# Reshaping a nanobody against a Gemmata RNase H domain

The starting design was a nanobody that rested two of its loops, CDR2 and CDR3, against an RNase H type-1 domain-containing protein from Gemmata.

Target sequence, possibly one domain of the protein: MDLGIFFDGLCEPINPGGTACYGYAIYGIGPVGKAVPGCGVFKAGAGMTNNVAEWIALGKALALVRAEKLRPDTVTIYGDSQLVINQLIGDFECNNERLREYRDRCLEHLTELACVWKAHWIPREQNVEADHLARAAYVGRIGRLLPERVKA

Starting nanobody: QVQLQESGGGLVQAGGSLRLSCAASGTISIINAMGWYRQAPGKERELVASIVIPGFKNYADSVKGRFTISRDNAKNTVYLQMNSLKPEDTAVYYCAVRALVSLLGPDEYDYWGQGTQVTVSS

Backbone model:
Amino acid sequence: MDLGIFFDGLCEPINPGGTACYGYAIYGIGPVGKAVPGCGVFKAGAGMTNNVAEWIALGKALALVRAEKLRPDTVTIYGDSQLVINQLIGDFECNNERLREYRDRCLEHLTELACVWKAHWIPREQNVEADHLARAAYVGRIGRLLPERVKA
Amino acid sequence: QVQLQESGGGLVQAGGSLRLSCAASGTISIINAMGWYRQAPGKERELVASIVIPGFKNYADSVKGRFTISRDNAKNTVYLQMNSLKPEDTAVYYCAVRALVSLLGPDEYDYWGQGTQVTVSS
Repeated sequence: MDLGIFFDGLCEPINPGGTACYGYAIYGIGPVGKAVPGCGVFKAGAGMTNNVAEWIALGKALALVRAEKLRPDTVTIYGDSQLVINQLIGDFECNNERLREYRDRCLEHLTELACVWKAHWIPREQNVEADHLARAAYVGRIGRLLPERVKA
Repeated sequence: QVQLQESGGGLVQAGGSLRLSCAASGTISIINAMGWYRQAPGKERELVASIVIPGFKNYADSVKGRFTISRDNAKNTVYLQMNSLKPEDTAVYYCAVRALVSLLGPDEYDYWGQGTQVTVSS
């Protein structure tokens, strides 16, 4: 079983301090050629950044794979954050203590999966599925915060 | 709109090889995935292989190790190399494309070729 994980995170309308949202799409689970999508709001306010949202997106995707009790042979990870991808593979040092905690959790998931894994940076134009899912979570949050307006 | 042009089907002996091609044209920037489906007489259409942009590949269990999907980035063309063909591979093979806009809708492919017949004789 070979899995492909696309992930993206955002922090809007301000970074730092906005709402951290995540999106992911996992290929290789269920019917051939169909993604398992996921998205949500992580947190809002102090300490929330684009980088936190990116790490949370990957962590949520990996947690799903473990919760489904899958035994993949390979996991290929795709993301449009050079920081997250390069910190995950060890090419960049992770000096931020909070981001290191998130990275270490992702690495723990990958270790427990006992699979061959690799990660690739991709341009944003090639990560549109995960970006759309993260954006949808944010738009859904804003719709709930506009009490006088019909959601549209 | 995306238009798909298929080629490469035909008659082949068991154990033989064929290579299918599908060229995509039109609004190609919206393409998220390209793939091949097949439908044998009296059976439901099944996904055989797909590529999710930029290059994540999926295969049906029945074709793993025999079929290889690939994409020519410059020409927006997807290929299906079919080796060690068996009589049960006999079907109409369809090229399909999934557009980004369908991520919110059903998980089905949006654009389809007209199909090419593959017949494997014993």

In CDR2, V52, P54 and F56 covered a strand surface built around the target's F6, Y27 and Y78, while I53 reached its Q126. The nanobody's N58 and framework L47 met V32 in a target loop. From CDR3, R98 hydrogen-bonded to the target's Y27 and G33 backbone, and L100, L103 and L104 lay along its helical residues V128, E129 and H132.

All structures and binding effects here were computed by a prediction model, not measured. Numbering runs sequentially along each chain, without an antibody scheme. Swaps are always in the nanobody, and each candidate was compared with the template, the best design up to that point.

## Candidate 1: S50->T + L100->R

S50 in CDR2 only grazed the target's G33, while L100 in CDR3 leaned on its V128. The pair was predicted to destabilize the complex, and the starting design remained the template. No reliable pose emerged. Charged arginine may be a poor partner for valine, though the threonine could also have contributed.

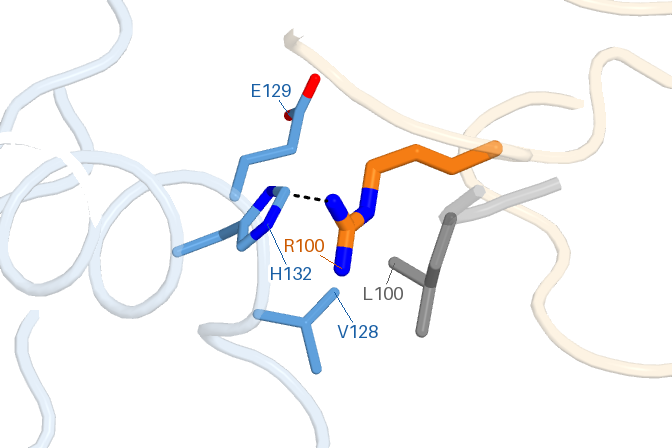
L100->R near target V128, E129 and H132, with the old side chain gray, the new one orange and target residues blue. Dashes in these pictures mark polar contacts in a single prediction; the text goes by what most predictions agree on, which may be fewer bonds.

## Candidate 2: I53->T + N58->D

These CDR2 residues touched the target's Q126 and V32, respectively. Computed binding went up, and this became the template.

T53 still met Q126. D58 stayed against V32 and added a hydrogen bond to the G33 backbone, while the nanobody's F56 extended its reach to target D2. A carboxylate readily accepts a bond from a backbone NH and may have anchored the loop, although threonine could also suit polar Q126 better than isoleucine did.

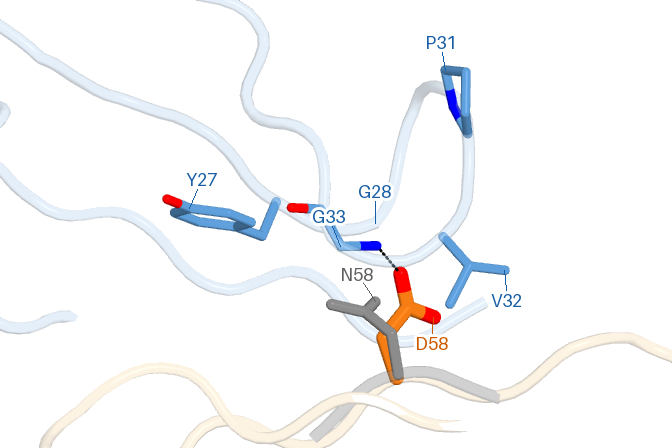
N58->D beside target Y27, V32 and G33.

## Candidate 3: V52->P + T53->R

V52 sat against the target's F6 and Y27, with T53 next door at Q126. The predicted effect was strongly negative, so both swaps were dropped. The model could not place the nanobody with confidence. Proline may have distorted CDR2, or arginine may have crowded the site.

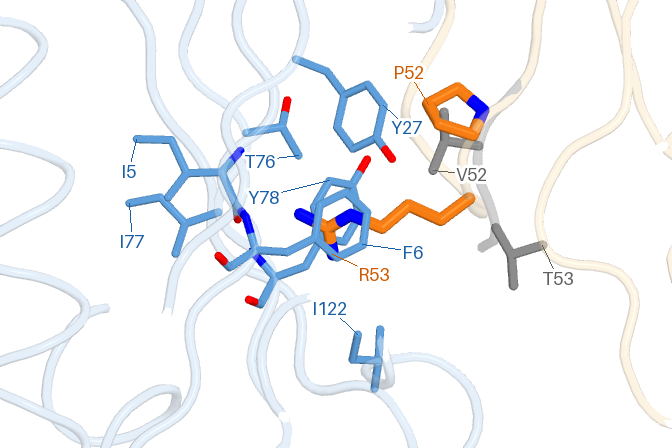
V52->P + T53->R in the template's pose, near target F6, Y27 and Y78.

## Candidate 4: F56->Y + L103->S

F56 in CDR2 spanned the target's D2, L3, G4, Y27 and Y78, and L103 in CDR3 touched E129 and L133. By the model, this candidate was much less likely to bind, and it was discarded. Its pose was uncertain. Both swaps put a hydroxyl where a nonpolar side chain had been, which can be costly without a hydrogen-bond partner.

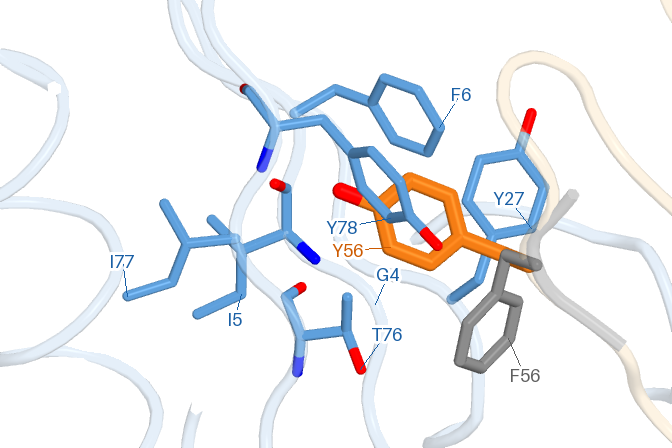
F56->Y in the template's pose, near target G4, F6, Y27 and Y78.

## Candidate 5: P54->M + L103->H

P54 nestled among the target's F6, Y78 and I122, while L103 lay against E129 and L133. Computed binding fell sharply, leaving the template unchanged.

M54 touched only Q126, and H103 kept L133 but lost E129. The nanobody's F56 picked up F6. Flexible methionine probably could not reproduce proline's compact fit against the aromatic rings, though the histidine may share the blame.

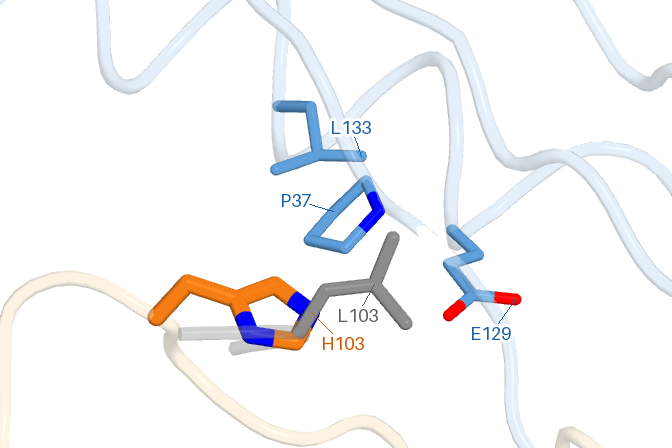
L103->H near target P37, E129 and L133, with the template overlaid on the candidate's pose.

## Candidate 6: Y59->L + V101->P

Y59 in CDR2 just brushed the target's V32, and V101 in CDR3 had no consistent partner. The swaps were predicted to stabilize the complex, and both were carried forward.

L59 remained peripheral, but P101 settled against V128 and E129. The nanobody's L103 also reached target P37, while R98 gave up its hydrogen bond to Y27. Proline may have held CDR3 in a shape that fits the helix, although it was never tested apart from L59.

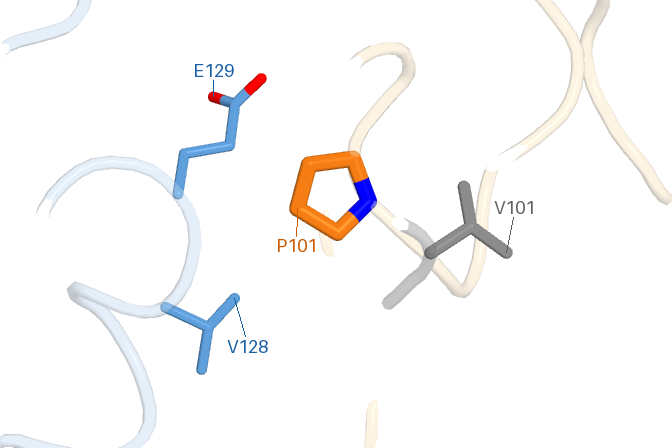
V101->P beside target V128 and E129, with the template overlaid on the candidate's pose.

## Candidate 7: V52->L + Y109->F

V52 contacted the target's F6 and Y27, whereas Y109 in CDR3 had no lasting hold on the target. The predicted effect was positive, making this the new template.

L52 kept the same aromatic partners, and F109 stayed out of the interface. Around them, P54 took over Q126 from T53, F56 gained a backbone hydrogen bond to Y78, and S102 came against Y27. The longer leucine may have reseated the loops, though an indirect effect of F109 cannot be excluded.

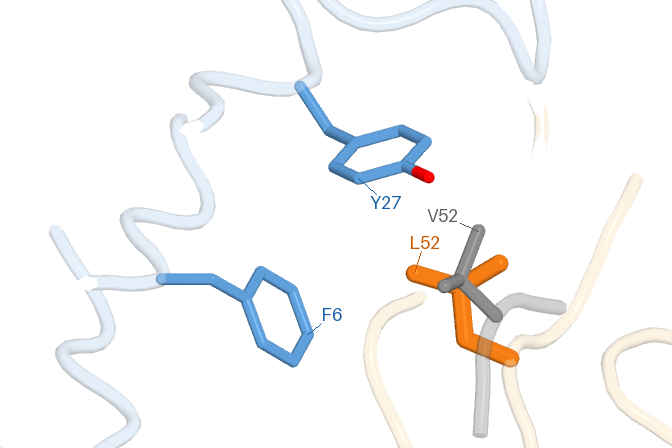
V52->L beside target F6 and Y27.

## Candidate 8: D58->Q + L103->P

D58 touched the target's V32 and bonded to the G33 backbone. L103 now contacted A35, P37 and E129, with its own backbone hydrogen-bonded to E129. Computed binding went down, and neither swap was kept.

Q58 preserved the aspartate's contacts, but P103 disengaged and the nanobody's P101 lost V128 and E129. L100 returned to V128, and R98 to Y27. Proline has no backbone NH to donate, which could explain the lost bond to E129, though the glutamine may also have mattered.

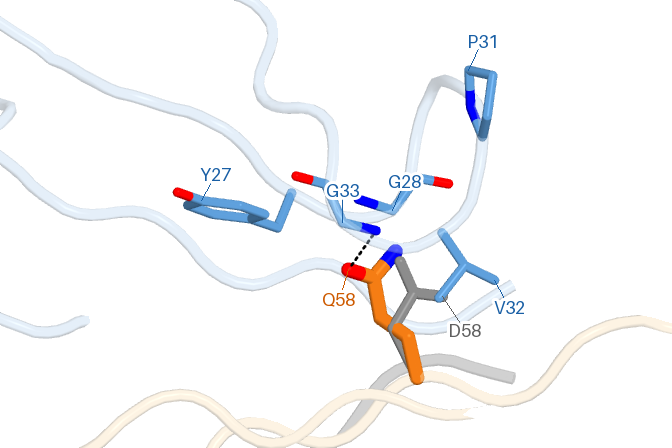
D58->Q beside target Y27, V32 and G33.

## Candidate 9: D58->P + S102->A

D58 held the target's V32 and G33. S102 in CDR3 lay against Y27 and K34, bonded to the A35 backbone and used its own backbone to bond to E129. The pair was predicted to destabilize the complex severely and was set aside. No dependable pose was found. Each swap removed a side chain that hydrogen-bonded to the same target loop, a plausible cause.

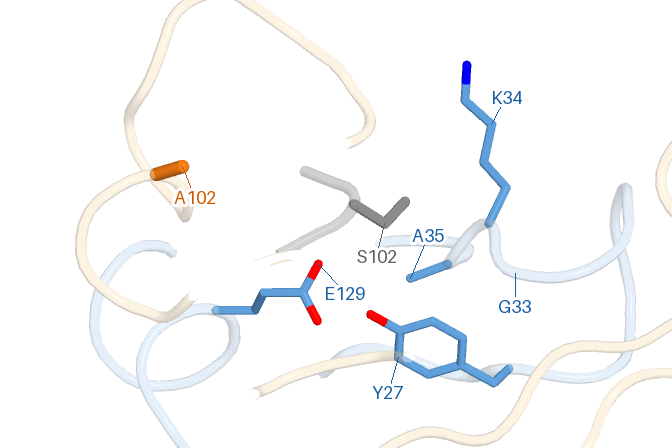
S102->A in the template's pose, near target Y27, K34, A35 and E129.

## Candidate 10: D58->V + L104->Y

D58 gripped the target loop at V32 and G33, while L104 in CDR3 rested on V128 and H132. The model judged this candidate far less likely to bind, so the template stood.

V58 still touched V32, but its side chain could not hydrogen-bond. The nanobody's R98 also lost its G33 bond, turning to Y27, and Y104 came away from the helix. Weakening the hold on both loop and helix probably explains the drop.

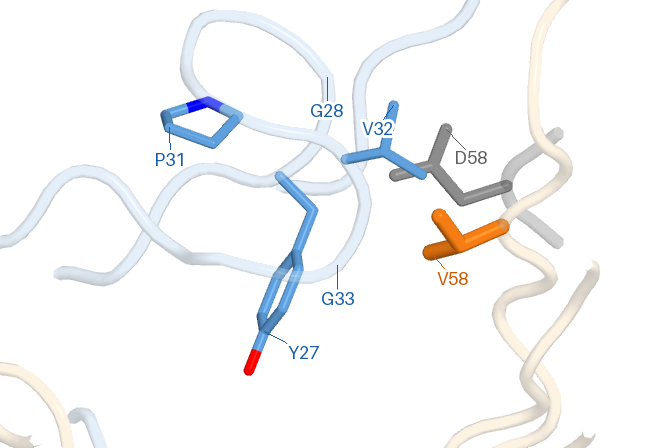
D58->V beside target Y27, V32 and G33.

## Candidate 11: F56->L + R98->A

F56 covered the target's D2, L3, G4, Y27 and Y78, and R98 in CDR3 bonded to the G33 backbone. Computed binding dropped steeply, and the swaps went no further. The model settled on no convincing arrangement. Losing a broad ring and a hydrogen-bond donor together may have left too little to position the nanobody.

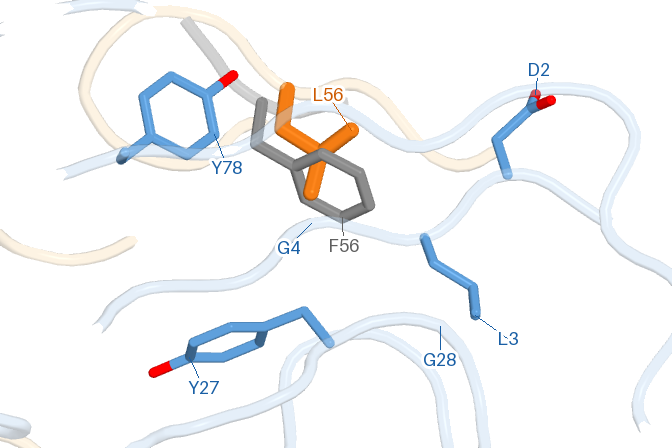
F56->L near target D2, L3, G4, Y27 and Y78.

## Candidate 12: P54->E + L103->F

P54 sat against the target's F6, Y78 and Q126, and L103 against A35, P37 and E129. The predicted effect was heavily negative, and the template was retained. With no trustworthy pose, the cause is a guess: glutamate would bring charge to an aromatic patch, and phenylalanine might be too bulky for the leucine's place.

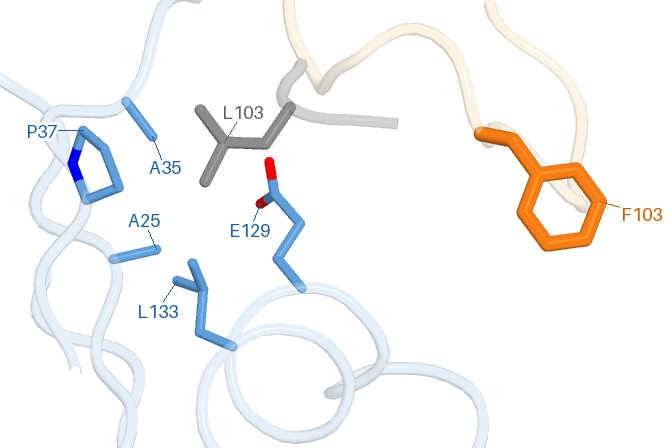
L103->F in the template's pose, near target A35, P37, E129 and L133.

## Candidate 13: P54->A + D58->Q

Within CDR2, P54 met the target's F6, Y78 and Q126, and D58 met V32 and G33. This candidate was less likely to bind, by the model, and was not adopted.

A54 kept both aromatic partners and traded Q126 for I122, while Q58 retained the G33 bond. However, F56 lost its backbone bond to Y78. P101 also left the helix, as in candidate 8, which shared Q58. The longer glutamine may shift the whole nanobody, or alanine may loosen CDR2.

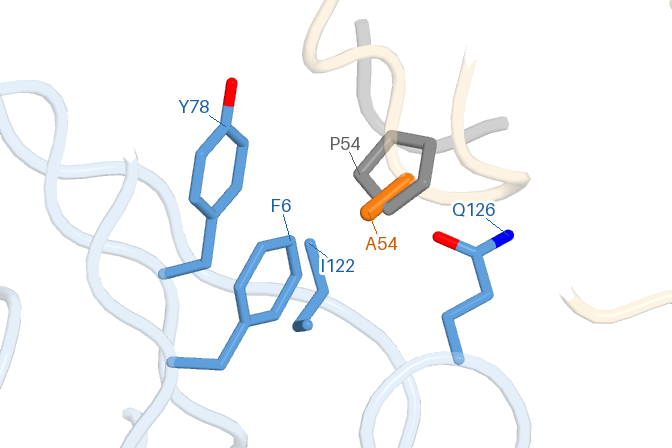
P54->A near target F6, Y78, I122 and Q126.

## Candidate 14: L52->I + P54->E

L52 contacted the target's F6 and Y27, and P54 its F6, Y78 and Q126. The swaps were predicted to destabilize the complex greatly, and both were abandoned. The pose was unresolved, as in the earlier candidate with E54. That points toward the glutamate, but its partner swap could have contributed each time.

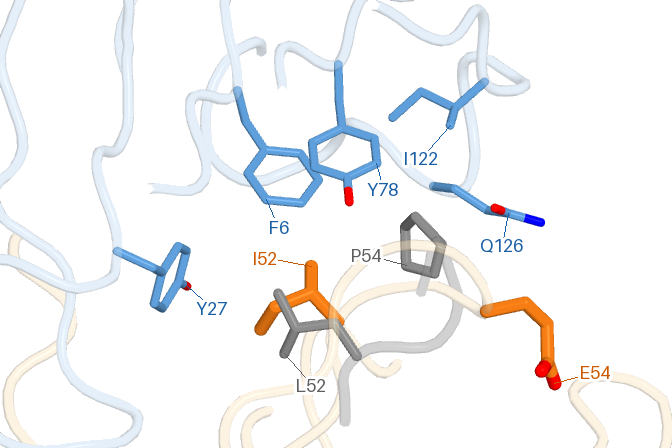
L52->I + P54->E near target F6, Y27 and Y78.

## Candidate 15: L59->F + S102->N

L59 skimmed the target's V32, while S102 linked its Y27, K34, A35 and E129. Computed binding went far down, so nothing was carried forward.

F59 was as marginal as the leucine, but N102 no longer held any of serine's partners. Asparagine can hydrogen-bond too, so its extra size seems the likelier problem. Together with candidate 9, this suggests a site for something both small and polar.

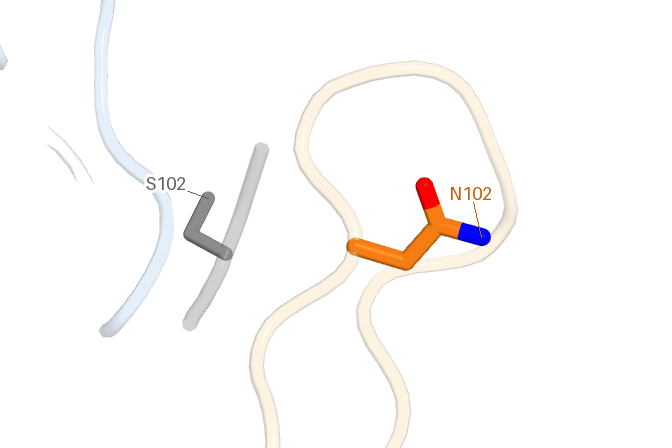
S102->N, with the template overlaid on the candidate's pose and no target residues drawn.

## Candidate 16: F56->L + L103->F

F56 stretched from the target's D2, L3 and G4 to Y27 and Y78, and L103 touched A35, P37 and E129. The predicted effect was markedly negative, and the template stayed.

L56 gained F6 but lost D2, L3 and the backbone bond to Y78. F103 reached H132 and L133, giving up A35 and the backbone bond to E129. The nanobody's P101 also lost V128, and S102 lost Y27. Both sites stayed hydrophobic, so shape probably mattered here.

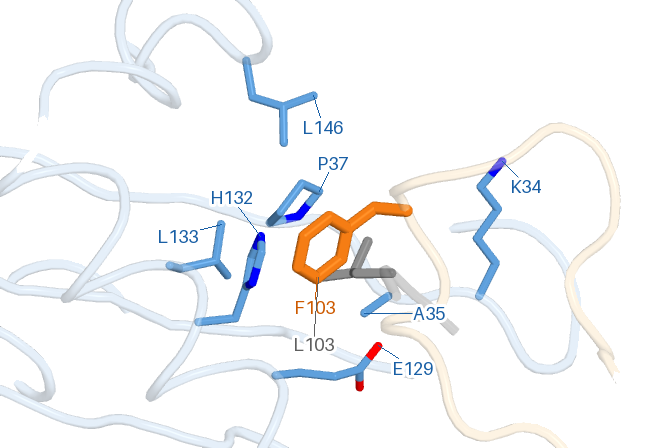
L103->F near target A35, P37, E129, H132 and L133.

## What this target wants from a binder

Candidate 7 was the best overall, with a confidently modelled interface and far better predicted binding than the start. It carried V52->L + I53->T + N58->D + Y59->L + V101->P + Y109->F.

Final nanobody: QVQLQESGGGLVQAGGSLRLSCAASGTISIINAMGWYRQAPGKERELVASILTPGFKDLADSVKGRFTISRDNAKNTVYLQMNSLKPEDTAVYYCAVRALPSLLGPDEFDYWGQGTQVTVSS

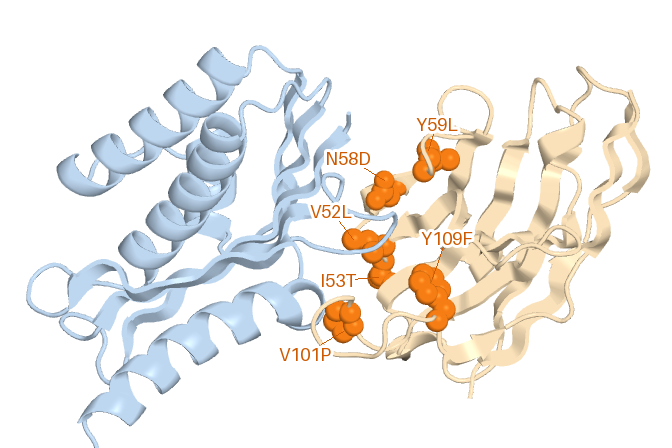
The final complex, with the target pale blue, the nanobody pale orange and side chains that differ from the start as orange spheres.

Because swaps came in pairs, individual preferences remain inferences. On the strand surface around the target's F6, Y27 and Y78, the predictions favored nonpolar side chains of particular shapes: leucine at nanobody position 52, compact proline at 54 and a broad phenylalanine at 56.

At the target loop from V32 to A35, they favored polar groups that reach its backbone, with D58 and R98 bonding to G33 and a small S102 bonding to A35. In the final model, the nanobody's L47 also covered V32, and its D107 formed a salt bridge with K34. Along the helix bearing V128, E129 and H132, the preferred CDR3 offered P101, L103 and L104, with the backbones of S102 and L103 bonded to E129.

The predictions argued against charge or a long side chain at 54, altering the ring at 56, replacing the aspartate at 58 or the serine at 102, and exchanging the leucines at 103 and 104 for aromatics. Proline appeared in a favored design at 54 and 101, but only in disfavored ones at 52, 58 and 103.